Changes to a minibinder against the acetylase RimI

The target is ribosomal protein S18 acetylase RimI from Bacillaceae: MINNNMITPFGKKDEDLHSVAGLYCKTFIGDNYTSMDFENTVENINKHTSYEGFKGLKAKDESGTLIGFSYGYTSLLDQFYREKLAAQLTDQQQIEWLSDCFEFVELAVDTNIRRMGVGRKLHDRLLSEIDHDTSVLTTSVENNPAINLYISKGWEVIKENAAVISMDDVQVIMGKRIYL

The starting minibinder: MAISAGGPGSYYAFLKRRFREYREEVERRLGERDPKDVLDAFVEEQKKKAVDDSSAELIDRFAPRMYEEMLEDLQ

This is the structural model for those sequences.
């Protein structure tokens, strides 16, 4: 069982950055990820840790092995992904969901331990540490386990078939209202 | 488990998976081809599916990394 003492802040210059990048690659790319995939991931995560409003958490088991992480940042008009999200939404939806918004960017858990509830704890703990009005995320339309988790946590579907970056990579855009 | 993915990094993972499928299909249908020609065709096709110019430019940023990966496969 993971308790709250095993979940700690993750951020810029974190000593576990490479472990987080490795878990990202294993989770999102696959066990056969390359050194180039890893270097790209390190670069990308490191960049995100410098974004305004960045909040990140890492989870370790009793032996000190990294088993999960989550992070996000404040959604700002000059960000690449904010522009793509806004393009998928009506003007009214942009006002409702993006005016004071935390982008819930990544949540990953080691596949060998997903039944331990680590993902739910990383989700709940991350959102407890923000003071934005809303949070927004995207996930593949094919990722039913993630969609079901987010629905169970009170996320609403804002748009089901969003071509956020590519017509070949169709996403669900979901939103959650954060209570102060 | 991959629950949420935003920004260019998640799109890179998508491109990697889609290119692997594309290479397998090309090899099945047409036999062995120059890997660079296969990647160039894939990149052109994916740029047509990008939602705008900045999204298409993102693919151009990833293409050199995918070429380098192919060189590693020759090792």
């Amino acid at each position: 069982m993971i308790n709250n003492n095993m979940i700690t802040p993750f951020g810029k210059k974190d000593e576990d950055l490479h472990s987080v990048a490795g878990l990202y690659c294993k989770t999102f790319i696959g066990d056969n990820y390359t050194s180039m995939d890893f270097e790209n991931t390190v670069e990308n995560i490191n960049k995100h840790t410098s974004y305004e409003g960045f909040k990140g958490l890492k989870a370790k088991d009793e032996s000190g092995t990294l088993i999960g992480f989550s992070y996000g940042y404040t959604s700002l008009l000059d960000q690449f992904y904010r522009e793509k999200l806004a393009a998928q939404l009506t003007d009214q939806q942009q006002i409702e969901w993006l005016s004071d918004c935390f982008e819930f960017v990544e949540l990953a858990v080691d596949t060998n331990i997903r039944r331990m509830g680590v993902g739910r704890k990383l989700h709940d703990r991350l959102l407890s540490e923000i003071d934005h009005d809303t949070s927004v995320l995207t996930t593949s339309v094919e990722n039913n386990p993630a969609i079901n988790l987010y629905i169970s946590k009170g996320w609403e579907v804002i748009k089901e078939n969003a071509a956020v970056i590519s017509m070949d990579d169709v996403q669900v855009i979901m939103g959650k209202r954060i209570y102060l | 488990m991959a629950i949420s993915a935003g920004g260019p990094g998640s799109y890179y993972a998508f491109l990697k998976r889609r290119f692997r499928e594309y290479r397998e299909e090309v090899e099945r249908r047409l036999g062995e081809r120059d890997p660079k020609d296969v990647l160039d065709a894939f990149v052109e096709e994916q740029k047509k599916k990008a939602v705008d110019d900045s999204s298409a430019e993102l693919i151009d940023r990833f293409a050199p990394r995918m070429y380098e990966e192919m060189l590693e496969d020759l090792q």

All structures and changes in binding below were predicted, not measured.

1. In simulations of the complex, the A5->T + F14->N + Q46->H variant was predicted to bind far less favorably than the starting design, which remained the running best. In the binder's N-terminal loop, T5 gained hydrogen bonds to the backbone of target V105 and E106. But N14 in helix 1 traded aromatic packing against target D168 and D169 for a hydrogen bond to D169, and H46 in helix 2 lost the bond to D168. Those losses may have outweighed the gains.

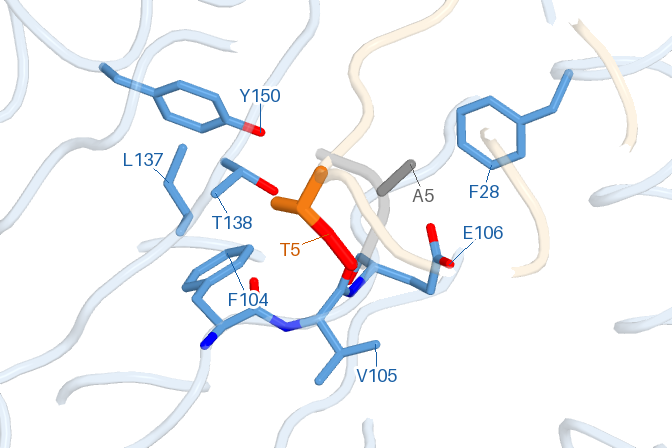
A5->T near target F104, V105 and E106, with the old side chain gray, the new one orange and target residues blue. The close-ups each come from a single predicted structure, whose polar contacts are dashed; only those that persist from model to model count as bonds in the text.

2. Modeling suggested that, upon Y11->A, the binder lost affinity. The helix 1 tyrosine had rested against I165 and S166 in a target loop, whereas alanine only grazed I165. That loop probably needed a large side chain to cover it, and Y11 stayed.

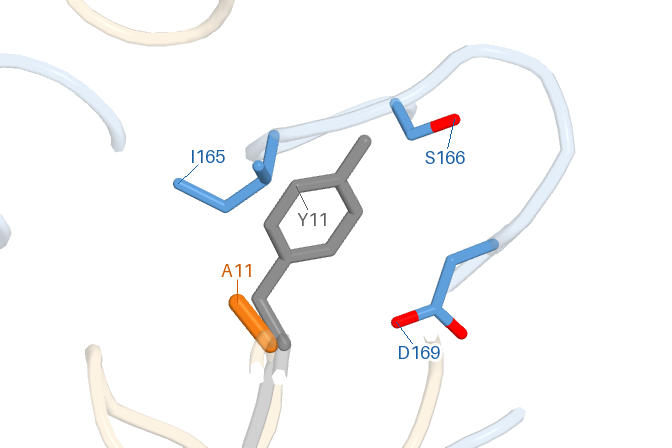
Y11->A beside target I165, S166 and D169.

3. On this prediction, M1->I + Y12->H + R17->V would make binding weaker. I1 still touched target P145 but lost the backbone hydrogen bond to V109. In helix 1, H12 bonded to target N40 instead of D37, and the short, nonpolar V17 could not replace arginine's bond to the backbone of target F28. Any of these could have mattered, and none was kept.

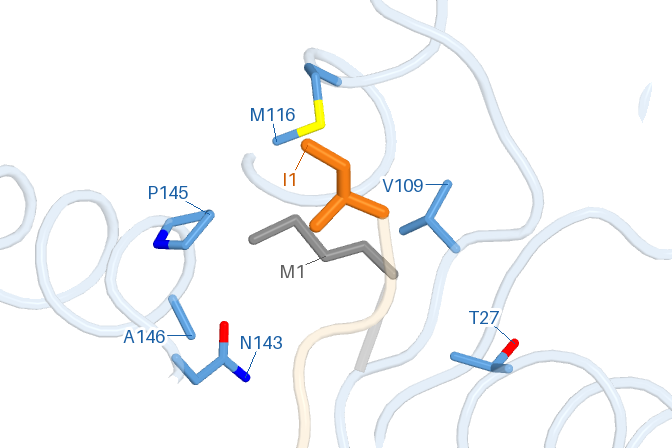
M1->I near target V109, M116 and P145.

4. Y12->M, within the binding region, was predicted to disfavor binding and was dropped. Tyrosine had both leaned on target D37 and hydrogen-bonded to it, while methionine found no lasting partner. With this change isolated, a ring bearing a hydroxyl looked better suited to that carboxylate than a flexible, nonpolar chain.

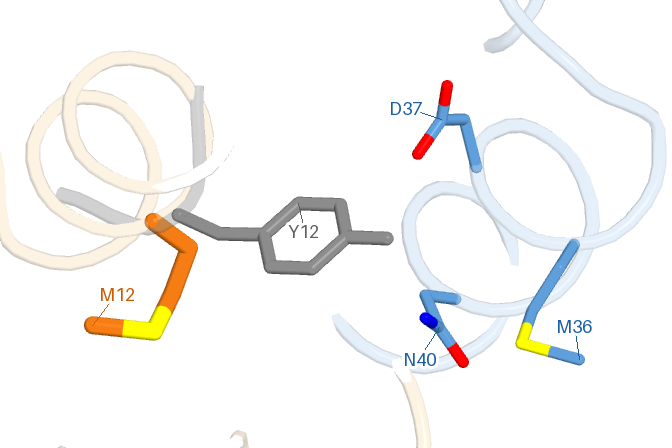
Y12->M beside target M36, D37 and N40.

5. In simulations, the S4->I + R18->N + K49->L variant was predicted to bind less favorably than the running best. In the loop, I4 gained contact with target F28 and a backbone bond to L107. However, N18 in helix 1 and L49 in helix 2 both gave up salt bridges to target D168, although L49 kept its packing and its backbone bond to M167. Removing positive charge around that aspartate plausibly hurt, and the set was discarded.

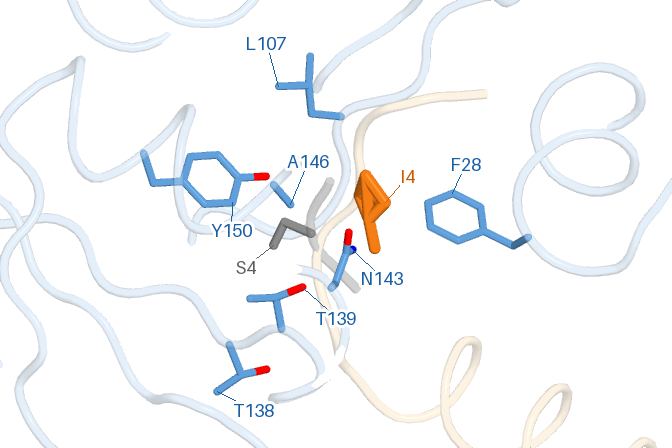
S4->I near target F28, L107 and Y150.

6. Modeling suggested that, upon I3->H + S4->Q + E69->L, the binder lost affinity, so the running best stood. I3 had nestled among target L107, A146, L149 and Y150. Histidine bonded to Y150 and the F104 backbone but left A146 and L149, perhaps being too polar for that patch. Q4 bonded to target Y24, while binder S10 lost its own bond there. In helix 3, L69 shed an unfavorable charge near target D37 but also most of its contact with T34.

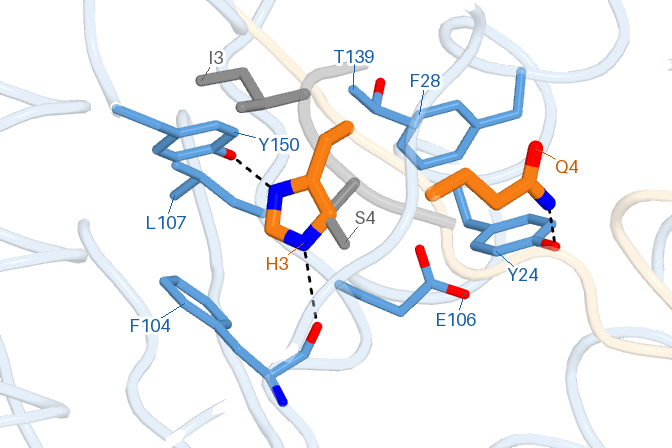
I3->H + S4->Q among target Y24, F28, L107 and Y150.

7. On this prediction, F14->W + S55->A + E69->Q would make binding stronger, and the design became the running best. W14 kept an aromatic face against target D168 and D169, and A55 in helix 3 still met the hydrophobic target I165. Q69 preserved the contact with target T34 without placing a negative charge near D37. Relief of that repulsion was a reasonable explanation, though no change was tested alone.

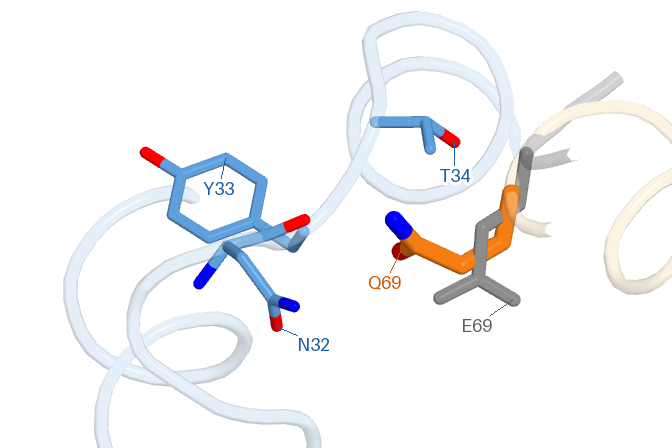
E69->Q near target N32, Y33 and T34, with the old binder laid onto the new pose.

8. I3->A + S4->L + R18->Y was predicted to disfavor binding strongly and was not kept. The N-terminal loop was only loosely engaged in the running best: position 3 had no stable contact before or after, and position 4 merely brushed the target either way. The clearest loss was R18's salt bridge to target D168, but the contacts did not explain so large a drop.

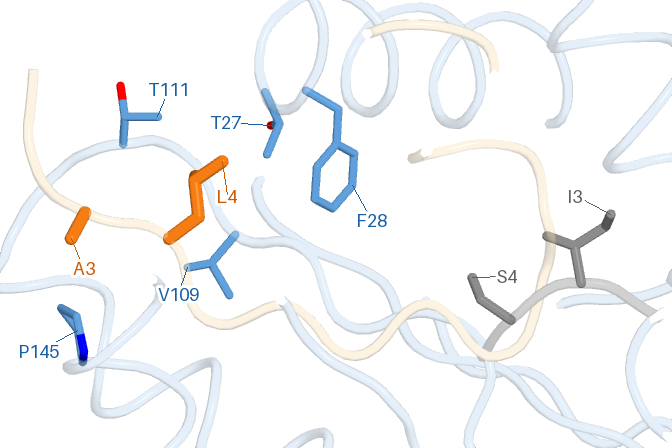
I3->A + S4->L near target T27, F28 and V109, with the old binder laid onto the new pose.

9. In simulations, the G7->S variant was predicted to bind about as favorably as the running best. Serine gave this loop position a hydrogen bond to target E106 where glycine had no steady partner, and binder M1 and I3 regained backbone bonds. Binder D52 and S54 lost packing against target K84 and F80, possibly offsetting those gains. G7 stayed.

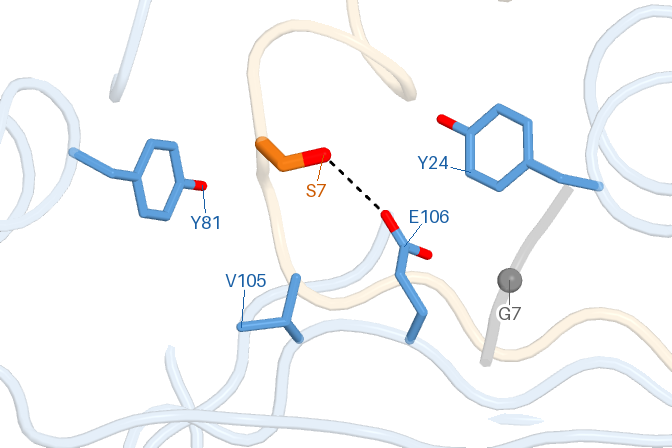
G7->S near target Y24, Y81 and E106, with the old binder laid onto the new pose.

10. Modeling suggested that, upon G6->K + Y12->D + A55->L, the binder lost affinity. K6 reached from the loop to form a salt bridge with target E103, and L55 added contact with target F80 and K84. D12, however, lost tyrosine's hold on target I29 and D37, and an aspartate would be expected to repel D37. The binder also adopted a different pose, making blame hard to assign. Nothing was carried forward.

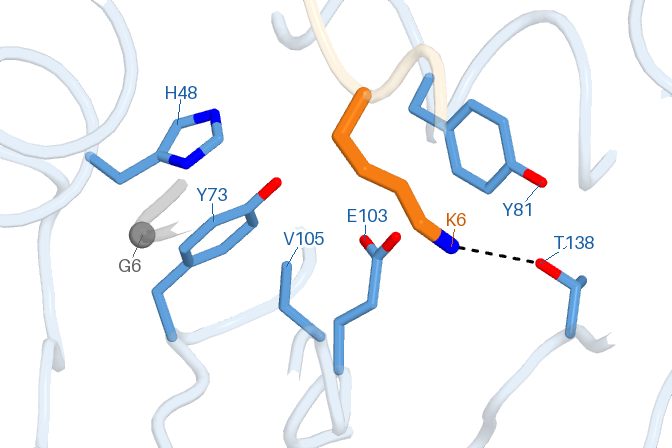
G6->K among target H48, Y81, E103 and V105, with the old binder laid onto the new pose.

11. On this prediction, R65->F would make binding stronger, and it joined the running best. The helix 3 arginine had lain against target M36 and N40 and formed a salt bridge with D37. Phenylalanine kept the packing without the bridge, suggesting that a nonpolar ring beside the methionine was worth more than the charge. Elsewhere, binder M1 and G6 gained backbone bonds, while R18 lost its bridge to target D168, which evidently was not essential.

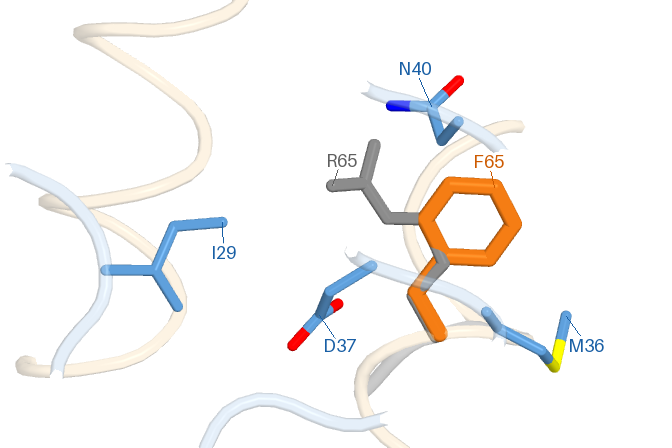
R65->F beside target M36, D37 and N40.

12. A5->S + Y11->M + A13->S was predicted to disfavor binding strongly, leaving the running best unchanged. S5 gained hydrogen bonds to target Y24 and E106, and M11 touched the same target residues as tyrosine had, though without a rigid ring. In helix 1, S13 exchanged alanine's packing against target F28 and I29 for a bond to the F28 backbone. A hydroxyl may have suited that greasy spot poorly.

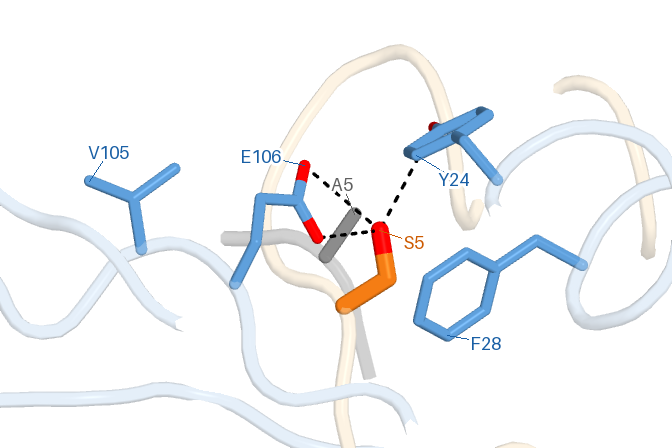
A5->S near target Y24, F28 and E106.

13. In simulations, the A5->S + Q46->K + E68->A variant was predicted to bind more favorably than the running best, and replaced it. S5 settled against target F28 and bonded to E106. K46 turned a faint contact with target D168 into a salt bridge, although binder K49 lost its own. A68 in helix 3 surrendered hydrogen bonds to target T34, S35 and M36, which were apparently dispensable. Credit could not be divided, but the presence of S5 here pointed to M11 or S13 as the likelier problem in design 12.

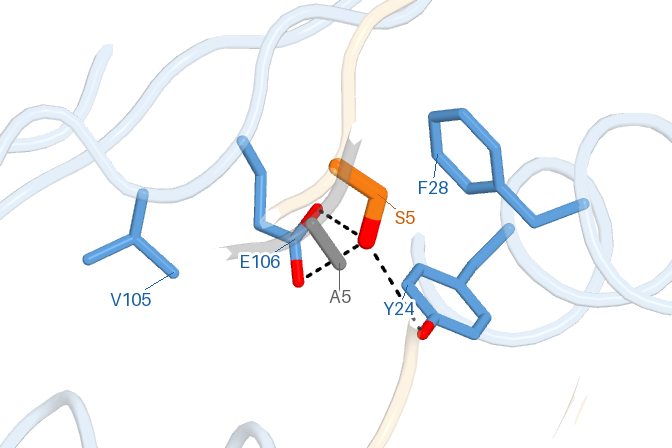
A5->S beside target F28, V105 and E106.

14. Modeling suggested that, upon S4->F + G9->M + L30->E, the binder roughly retained its affinity. F4 spread across target F104, V105, L107 and L137 but lost serine's hydrogen bond to Y150. M9 in helix 1 replaced a backbone bond to target Y24 with packing against Y24 and N44, and position 30 remained away from the target. Added bulk seemed only to balance the lost bonds, and the changes were not adopted.

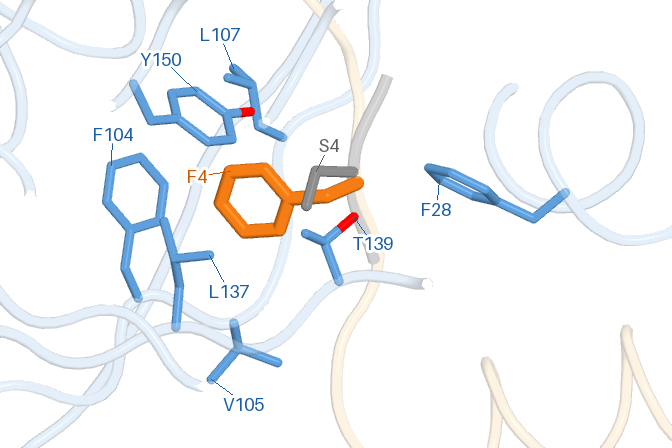
S4->F among target F104, L107, L137 and Y150.

15. On this prediction, G7->S would make binding essentially no different. Glycine had only skimmed the target, and serine again bonded to target E106, while binder P8 lost contact with target Y81. As in design 9, the added bond brought no apparent net benefit, so G7 stayed.

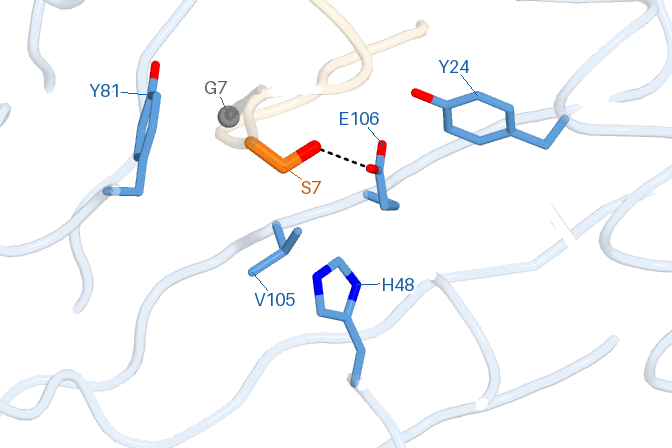
G7->S near target Y81, V105 and E106.

The best overall was design 13, predicted to bind far better than the start. It carried A5->S + F14->W + Q46->K + S55->A + R65->F + E68->A + E69->Q: MAISSGGPGSYYAWLKRRFREYREEVERRLGERDPKDVLDAFVEEKKKKAVDDSAAELIDRFAPFMYAQMLEDLQ

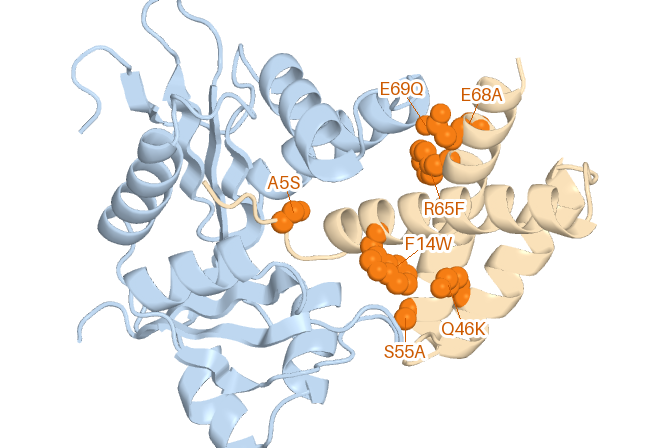
The final complex, with the target pale blue, the binder pale orange and side chains that differ from the start as orange spheres.

For this target, the predictions favor aromatic side chains at binder positions 11, 12 and 65: tyrosine over target I165 and S166, tyrosine bonded to target D37, and phenylalanine against target M36. These had the support of single changes. Grouped changes suggested, less firmly, an aromatic at 14 and positive charge near target D168, alanine at 13 and 55, and a neutral polar residue at 69.

In the final model, the N-terminal loop held target V105 and L107 through backbone bonds, with serines at 4 and 5 bonding to target Y150 and E106. Binder K49 and V51 made backbone bonds to target M167 and I165.

The predictions argue against shrinking Y11, replacing Y12 or putting acidic residues near target D37. Extra hydrogen bonds or bulk in the N-terminal loop did not reliably improve modeled binding.